Mutating an antibody Fv against ribosomal protein uL29

The target is bacterial large ribosomal subunit protein uL29: MKPFELRELSDAELLKRIQEEEESLSNLRFQKVLSQLENPMKLRLIRKDIARMRTILRERQLKSAPEKKGAQTAAPEGASPNPSK

The starting heavy and light chains, each numbered sequentially, are: VH: DVQLQESGPSLVKPSQTLSLTCSVTGDSIKHYRWSWIRKFPGNRLEYMGYVLSTGETYYNPSLKSRISITRDTSKNQYYLDLNSVTTEDTATYYCANNQDGYWGQGTLVTVSA VL: DIVLTQSPATLSVTPGNSVSLSCRASQSVFYSLHWYQQKSHESPRLLIKYIRTLLSGIPSRFSGSGSGTDFTLSINSVETEDFGMYFCQQEFDVHFTFGGGTKLEIK

Predicted starting complex, target first:
């Protein structure tokens, strides 16, 4: 999916899709170990999609952080979701 | 500058289908998420559903059997159909791109026998 | 459904005083909590996204705070144009929901 399409999704939908893509990645890595993976670009494409969705979630978390006043601003502890890998 | 305008009937009889149009100017509806939201008498807001730029739809579970949101990208319009209405569906209906804070002015729809 | 409970239902304030409006979620919405203002006969106006990010053109007397399930909208030195309804809204779940609202009225 294109980045702007992913930005439209709820947090829960992004988390769900990350989990689904991580399961797909695990299956394809298993196929690669068995020399059954015909298209290694699929691994790269899946990792790219996971990275995009995690970036979007991180951006949302950063928008929720207190504003800096000329010093480092820390995000509230426990406010961030714990994204899977 | 994005602008949204609701249009449709102001009076609908019970058991009929409520059909509304949102006309969008200033940008293409293909590139955004578009929502329908209603405000009941007594100032309660309800998120009815939305359509993604991909065409995928998400509906309020309480409306799921009655609601349909569709698009016509060639007319730059999207639509609400709410089937089998009752007097409890009397509300002001808004179309919105609420990611960016763009709202129509709202249209009052009264459901009355 | 994620239920957002706003309190108080009505808040009376003299202009110039500061107020805080509460929004409590039935489960964590993490950081995807937004605030709207709606004045009589107007469309909702998005004030704050993601707990505390003010939209362009929103006066700095508005601020947001909180995390997880407990959130606060604060208005420093309320002005007469601030009276109206305030709603919180979550976008954590695929089914987006609004709070019941707080009416801010002149004392």
């Amino acid at each position: 999916m294109k980045p702007f399409e992913l930005r439209e999704l709820s947090d829960a939908e992004l988390l769900k899709r990350i989990q689904e893509e991580e399961e797909s990645l695990s299956n394809l890595r298993f196929q690669k170990v068995l020399s059954q993976l015909e298209n290694p670009m699929k691994l790269r494409l899946i990792r790219k999609d996971i990275a995009r969705m995690r970036t979007i979630l991180r951006e949302r978390q950063l928008k929720s952080a207190p504003e800096k006043k000329g010093a480092q601003t820390a995000a509230p502890e426990g406010a961030s979701p714990n994204p899977s890998k | 500058d994005v602008q949204l305008q609701e249009s449709g009937p102001s009076l609908v009889k019970p058991s009929q289908t409520l059909s509304l149009t949102c006309s969008v100017t200033g940008d293409s509806i293909k590139h955004y998420r578009w929502s329908w939201i209603r405000k009941f008498p007594g100032n309660r807001l309800e998120y009815m559903g939305y359509v993604l730029s991909t065409g995928e739809t998400y509906y309020n579970p309480s409306l799921k059997s009655r609601i349909s949101i569709t698009r016509d990208t060639s007319k730059n319009q999207y639509y609400l159909d709410l089937n089998s209405v009752t007097t409890e569906d009397t509300a002001t209906y808004y179309c919105a791109n609420n990611q960016d804070g763009y709202w129509g002015q709202g249209t009052l729809v009264t459901v009355s026998a | 459904d994620i239920v957002l409970t706003q309190s108080p239902a009505t808040l009376s304030v003299t202009p110039g005083n500061s107020v805080s409006l509460s929004c409590r979620a039935s489960q964590s919405v993490f950081y995807s909590l937004h605030w709207y203002q709606q004045k009589s006969h107007e469309s909702p106006r998005l004030l704050i996204k993601y707990i505390r990010t003010l939209l362009s053109g929103i006066p700095s007397r508005f601020s947001g705070s909180g995390s997880g399930t407990d959130f606060t909208l604060s208005i420093n030195s309320v002005e007469t144009e601030d009276f109206g309804m305030y709603f919180c809204q979550q976008e954590f779940d695929v089914h987006f929901t609004f709070g019941g609202g707080t009416k801010l009225e002149i004392k």

All structures and binding changes here are computed predictions, not measurements.

Step 1. Q: How would binding shift if the binder took on light V29I, E91S and D93T?
A: It is predicted to weaken sharply, so the start remains the running best. The original residues only graze the target around Ser10, Asp11 and Ala12, and the variant cannot be placed reliably. Such faint contacts do not explain the drop.

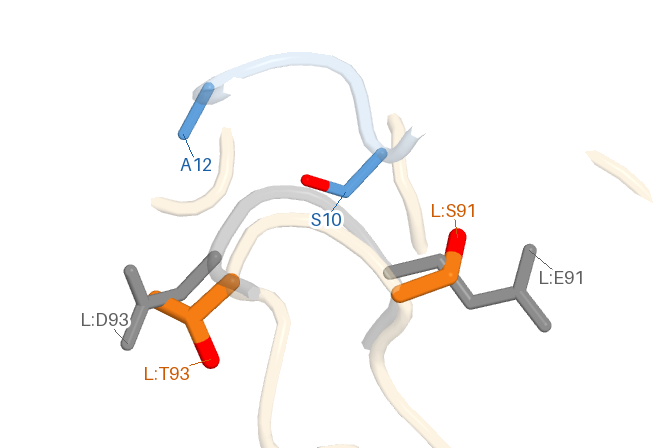
Light E91S and D93T near target Ser10 and Ala12, with old side chains gray, new ones orange and target residues blue. Each close-up shows one of several predicted models, with close polar atoms joined by dashes; the description keeps to bonds found in a majority of the models.

Step 2. Q: Were the binder to carry heavy R33M, how would it fare against the running best?
A: Likely worse, and it is dropped. Heavy Arg33, in CDR-H1, lies against target Glu8 and hydrogen bonds to its backbone. Methionine's side chain cannot donate that bond, which may be why the binder adopts a different pose, with heavy Met33 beside target Glu59 and Leu62.

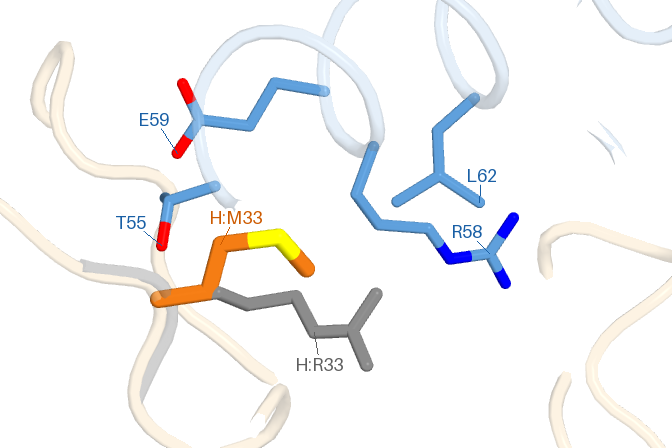
Heavy R33M near target Glu59 and Leu62, with the old binder laid onto the new pose.

Step 3. Q: Is the variant with heavy Y32G, heavy L52R and light V29I a stronger binder than the running best?
A: Yes, it is predicted to be stronger, and all three mutations carry forward. Heavy Tyr32 hardly reaches target Glu8, whereas heavy Gly32 hydrogen bonds to it through the backbone. Heavy Arg52 keeps leucine's contact with Glu8 and adds a salt bridge to target Glu13, while light Ile29 makes no lasting contact. Elsewhere, heavy His31 meets target Phe4 and light Phe30 meets target Asp11 and Leu15, though the salt bridge from heavy Glu56 to target Arg17 is among the losses. A positive charge plausibly suits this acidic stretch, but no mutation can be credited alone.

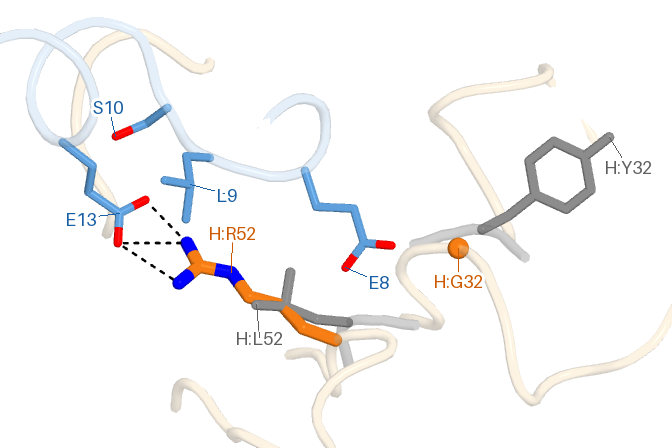
Heavy L52R and Y32G near target Glu8, Leu9, Ser10 and Glu13.

Step 4. Q: How would binding shift with light F92E?
A: It would likely weaken greatly, so the step 3 design stays. Light Phe92, in CDR-L3, rests against target Asp11 and Ala12, and its backbone hydrogen bonds to Ser10 and Ala12. The variant has no dependable pose. Glutamate probably suffers both from losing the ring and from bringing negative charge near Asp11.

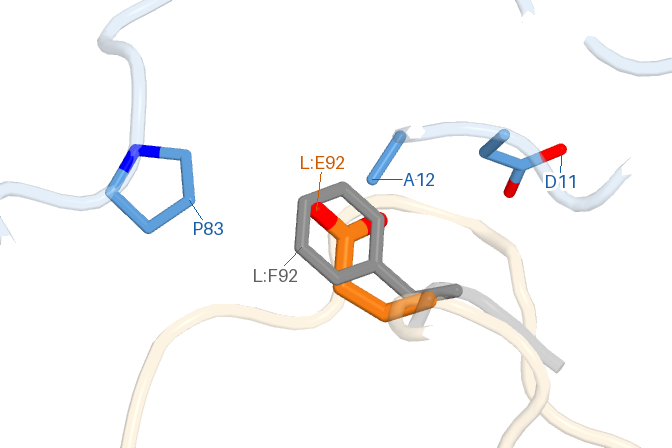
Light F92E near target Asp11 and Ala12, with the variant laid onto the earlier pose.

Step 5. Q: Were the binder to carry light Y31L, F92I and D93V, how would it fare?
A: Likely far worse than the running best, which stays. Light Tyr31, in CDR-L1, spans target Leu57, Arg60, Gln61 and Ser64 along a helix, and its backbone bonds to Asp11. Light Phe92 covers target Asp11 and Ala12, while light Asp93 is peripheral. No reliable pose emerges, perhaps because smaller aliphatic side chains cannot replace the rings.

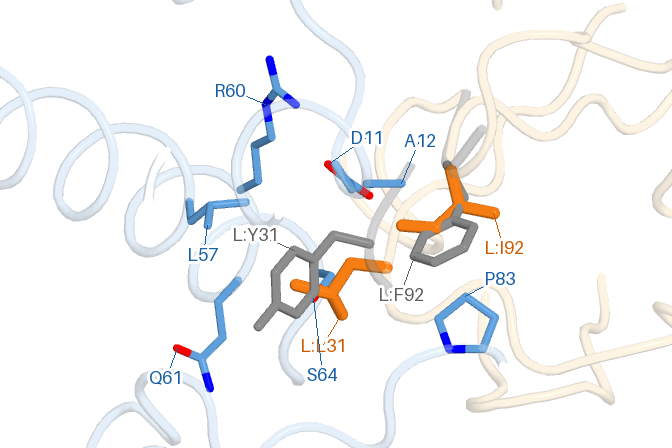
Light Y31L and F92I near target Asp11, Ala12, Arg60 and Gln61, with the variant laid onto the earlier pose.

Step 6. Q: Is the variant with heavy S53Y, light E91Q and light F96M a stronger binder?
A: No, it is predicted to be much weaker and is discarded. Heavy Ser53, in CDR-H2, sits against target Phe4 and hydrogen bonds to Glu8 through backbone and side chain. Light Glu91 and Phe96 only brush the target. The variant's placement is uncertain, and crowding by tyrosine is a plausible but unisolated cause.

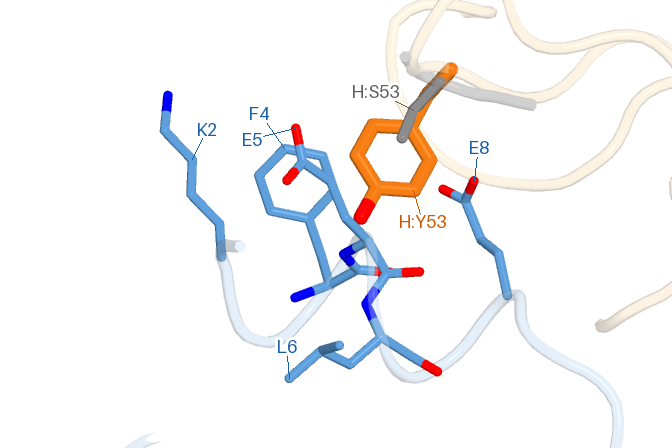
Heavy S53Y near target Phe4, Glu5 and Glu8, with the variant laid onto the earlier pose.

Step 7. Q: How would binding shift with light I51E?
A: It would probably fall steeply, so the running best holds. Light Ile51, in CDR-L2, leans on target Ser64, but glutamate finds no stable partner. The pose shifts, and light Phe30 and Tyr31 lose contacts around target Asp11. A charged group appears poorly suited to this small packing site.

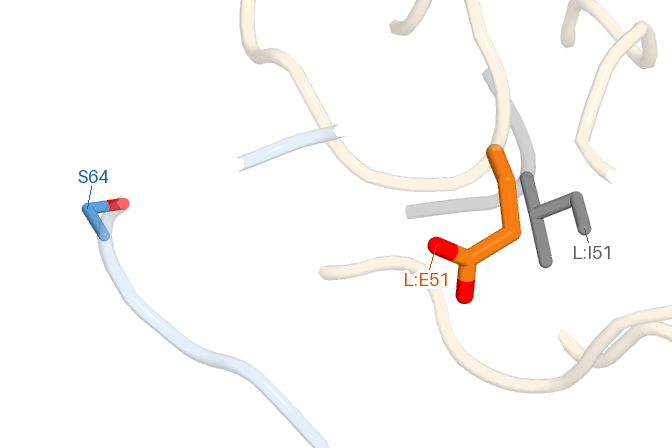
Light I51E near target Ser64.

Step 8. Q: Were the binder to carry light Y31R, how would it fare?
A: Likely much worse than the running best, and it is set aside. The tyrosine's broad contact with the target helix from Leu57 to Ser64 gives way to an uncertain pose. Arginine lacks the aromatic ring and may also be repelled by target Arg60.

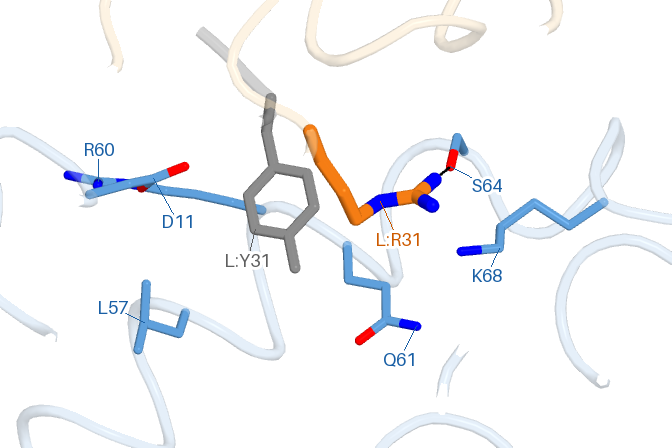
Light Y31R near target Asp11, Leu57, Arg60, Gln61 and Ser64.

Step 9. Q: Is the variant with light Y31P, Y50R and R52I a stronger binder?
A: No, it is expected to be far weaker and is not kept. Light Pro31 touches target Arg60 and Gln61 but loses tyrosine's wider reach and the backbone bond to Asp11. Light Tyr50 lies along target Arg60, Lys63 and Ser64, whereas its replacement puts positive charge next to Arg60. Light Ile52 keeps some packing but loses arginine's hydrogen bond to the target Ser64 backbone. Any of these could contribute.

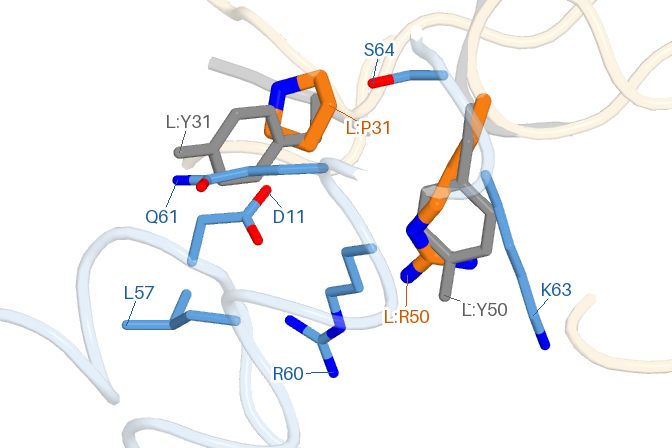
Light Y31P and Y50R near target Asp11, Arg60, Gln61, Lys63 and Ser64.

Step 10. Q: How would binding shift with light Y50D?
A: It would likely weaken a great deal, leaving the running best unchanged. Aspartate might seem a match for target Arg60 and Lys63, yet it forms no salt bridge and scarcely reaches Lys63 and Ser64. Together with step 9, this suggests that the site prefers tyrosine's broad surface to either charge.

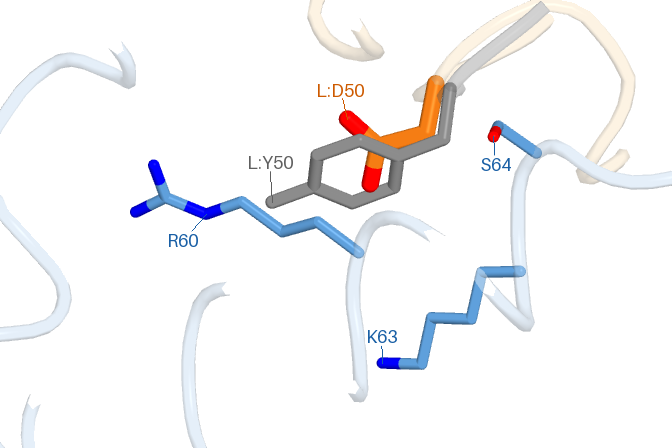
Light Y50D near target Arg60, Lys63 and Ser64.

Step 11. Q: Were the binder to carry heavy S53K, how would it fare?
A: Likely far worse than the running best, so serine stays. Despite the negative charge of target Glu8 nearby, the lysine variant has no trustworthy pose. As with tyrosine in step 6, a larger side chain may not fit where serine tucks against target Phe4 and bonds to Glu8.

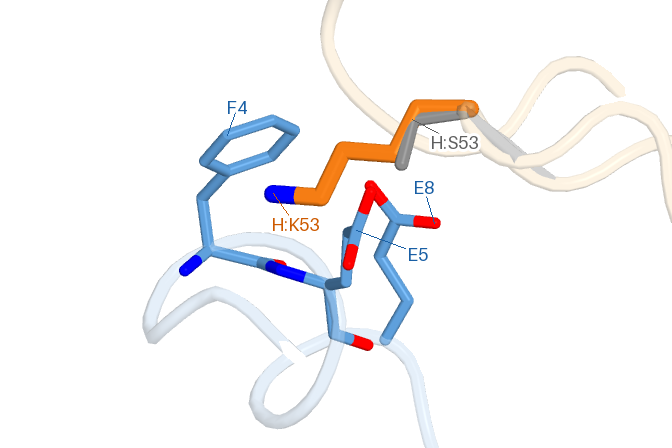
Heavy S53K near target Phe4, Glu5 and Glu8, with the variant laid onto the earlier pose.

Step 12. Q: Is the variant with heavy H31Y, light S32R and light F96L a stronger binder?
A: No, it is predicted to be much weaker and is dropped. Heavy His31 contacts target Phe4, light Ser32 hydrogen bonds to target Asp11 through backbone and side chain, and light Phe96 skims target Ser10. The variant cannot be positioned with confidence. Arginine may be too long for serine's close fit, though the other mutations could matter too.

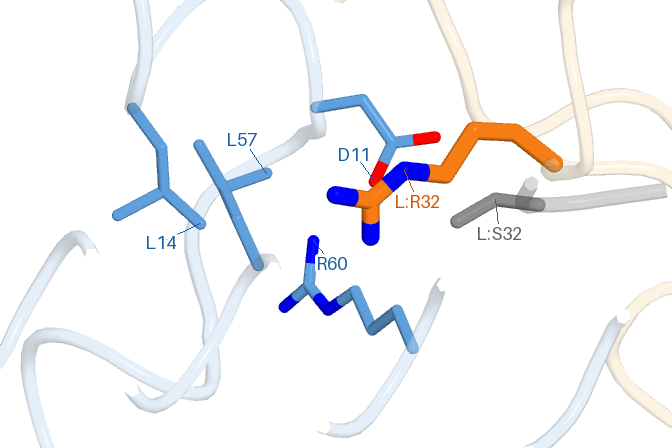
Light S32R near target Asp11, Leu14, Leu57 and Arg60, with the variant laid onto the earlier pose.

Step 13. Q: How would binding shift with heavy R33L, light L55M and light E91S?
A: It would probably weaken sharply, so none carries forward. Heavy Leu33 loses arginine's hydrogen bond to the target Glu8 backbone, and heavy Arg52 and light Phe30 also lose packing. Light position 55 stays out of contact and light 91 stays marginal. The missing bond is a likely contributor, echoing step 2.

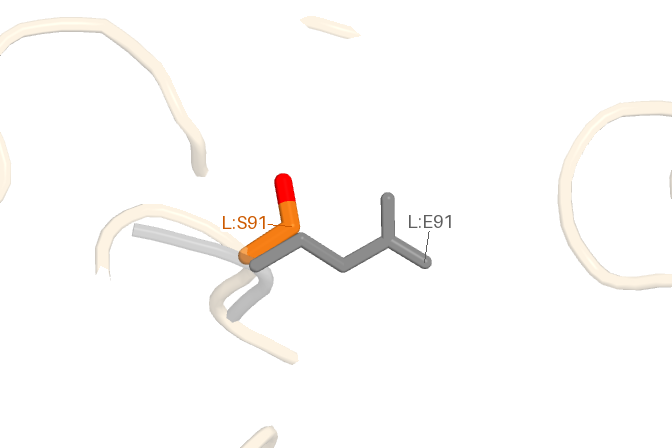
Light E91S, with no target residue close enough to be drawn.

Step 14. Q: Were the binder to carry light T53I, how would it fare?
A: Likely far worse than the running best, and it is discarded. Light Thr53 hydrogen bonds to the backbone of target Lys63, near the end of a helix. Isoleucine still touches Lys63 but has no hydroxyl, and light Tyr50 loses contact with target Ser64. Packing alone seems unable to replace that bond.

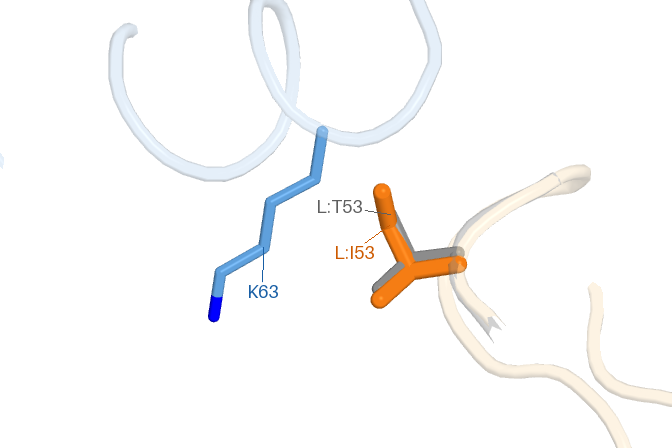
Light T53I near target Lys63, with the old binder laid onto the new pose.

Step 15. Q: Is the light F30L variant a stronger binder?
A: Yes, it is predicted to be stronger and becomes the running best. Leucine in CDR-L1 touches target Asp11 and Leu15 just as phenylalanine does, and heavy Arg52 gains contact with target Leu9. The smaller nonpolar side chain may let the binder seat better, though such similar contacts say little about why.

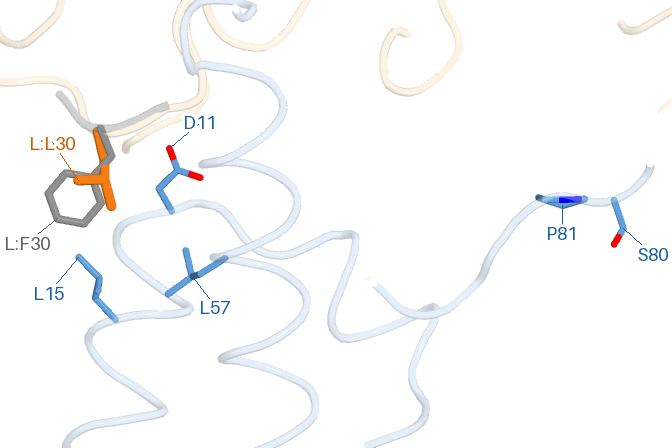
Light F30L near target Asp11, Leu15 and Leu57.

Step 16. Q: How would binding shift with heavy D100E, light Y31T and light T53Q?
A: It would likely weaken, so the step 15 design stays. Heavy position 100 makes no lasting contact either way. Light Thr31 retains only target Ser64 among tyrosine's partners, and light Gln53 touches target Lys63 without threonine's hydrogen bond. These losses appear to outweigh new bonds elsewhere, to the backbones of target Arg7 and Asp11.

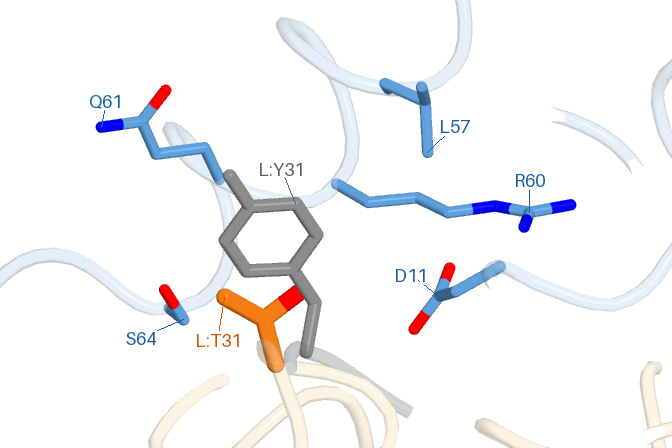
Light Y31T near target Asp11, Leu57, Arg60, Gln61 and Ser64.

Step 17. Q: Were the binder to carry heavy H31R, heavy R33M and light V94S, how would it fare?
A: Likely worse than the running best, which is retained. Light Ser94 turns valine's packing against target Glu13 into a hydrogen bond. However, heavy Arg31 largely gives up histidine's contact with target Phe4, heavy Met33 touches target Glu8 without bonding to it, and heavy Arg52 loses packing. The heavy chain's looser hold probably outweighs the gain.

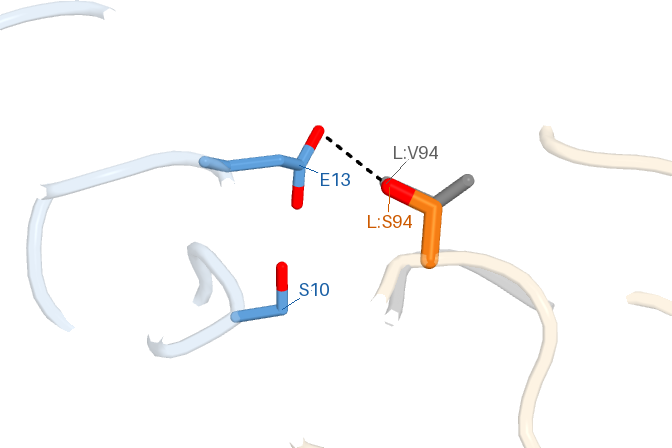
Light V94S near target Ser10 and Glu13.

Step 18. Q: Is the variant with light R52S, T53Q and E91S a stronger binder?
A: No, it is expected to be weaker and is not kept. Light Ser52 bonds to the target Lys63 backbone, giving up arginine's bond to Ser64 and its reach to Ala65 and Pro66. Light Gln53 trades threonine's Lys63 bond for bonds to the target Glu59 and Leu62 backbones, while light 91 remains marginal. Light Tyr31 also loses target Asp11, so the new bonds may come at the cost of fit elsewhere.

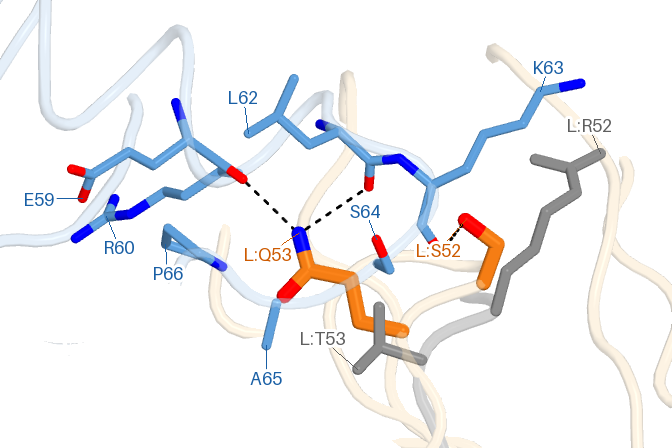
Light R52S and T53Q near target Glu59, Leu62, Lys63, Ser64, Ala65 and Pro66.

The best design overall is that of step 15, carrying heavy Y32G and L52R with light V29I and F30L. It is predicted to bind better than the start, with moderate confidence in its modelled interface.

Its sequences are: VH: DVQLQESGPSLVKPSQTLSLTCSVTGDSIKHGRWSWIRKFPGNRLEYMGYVRSTGETYYNPSLKSRISITRDTSKNQYYLDLNSVTTEDTATYYCANNQDGYWGQGTLVTVSA VL: DIVLTQSPATLSVTPGNSVSLSCRASQSILYSLHWYQQKSHESPRLLIKYIRTLLSGIPSRFSGSGSGTDFTLSINSVETEDFGMYFCQQEFDVHFTFGGGTKLEIK

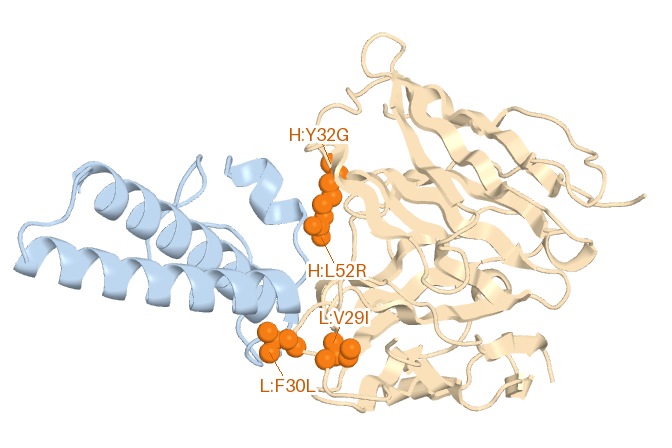
The final complex, with the target pale blue, the binder pale orange and side chains that differ from the start as orange spheres.

What does this target want from a binder? Along its acidic stretch from Phe4 to Glu13, the predictions favor a small hydrogen-bonding serine at heavy 53 and arginine at heavy 33, both engaging target Glu8. They also favor glycine at heavy 32 and arginine at heavy 52, which pairs with target Glu13, although these arrive together with light Ile29. Around target Asp11, they favor leucine over phenylalanine at light 30, an aromatic ring at light 92 and, less certainly, serine at light 32.

Along the target helix from Leu57 to Ser64, the predictions favor broad tyrosine rings at light 31 and 50, nonpolar isoleucine at light 51 and threonine's hydroxyl at light 53. Arginine at light 52 reaches the loop beyond, though it is never changed alone.

The predictions argue against shrinking those tyrosines, enlarging the close-fitting serines, or trading bonds to the target backbone for nonpolar contact. They also argue against choosing by charge alone: lysine at heavy 53 and aspartate at light 50 both sit near opposite charges, yet each is predicted to weaken binding greatly.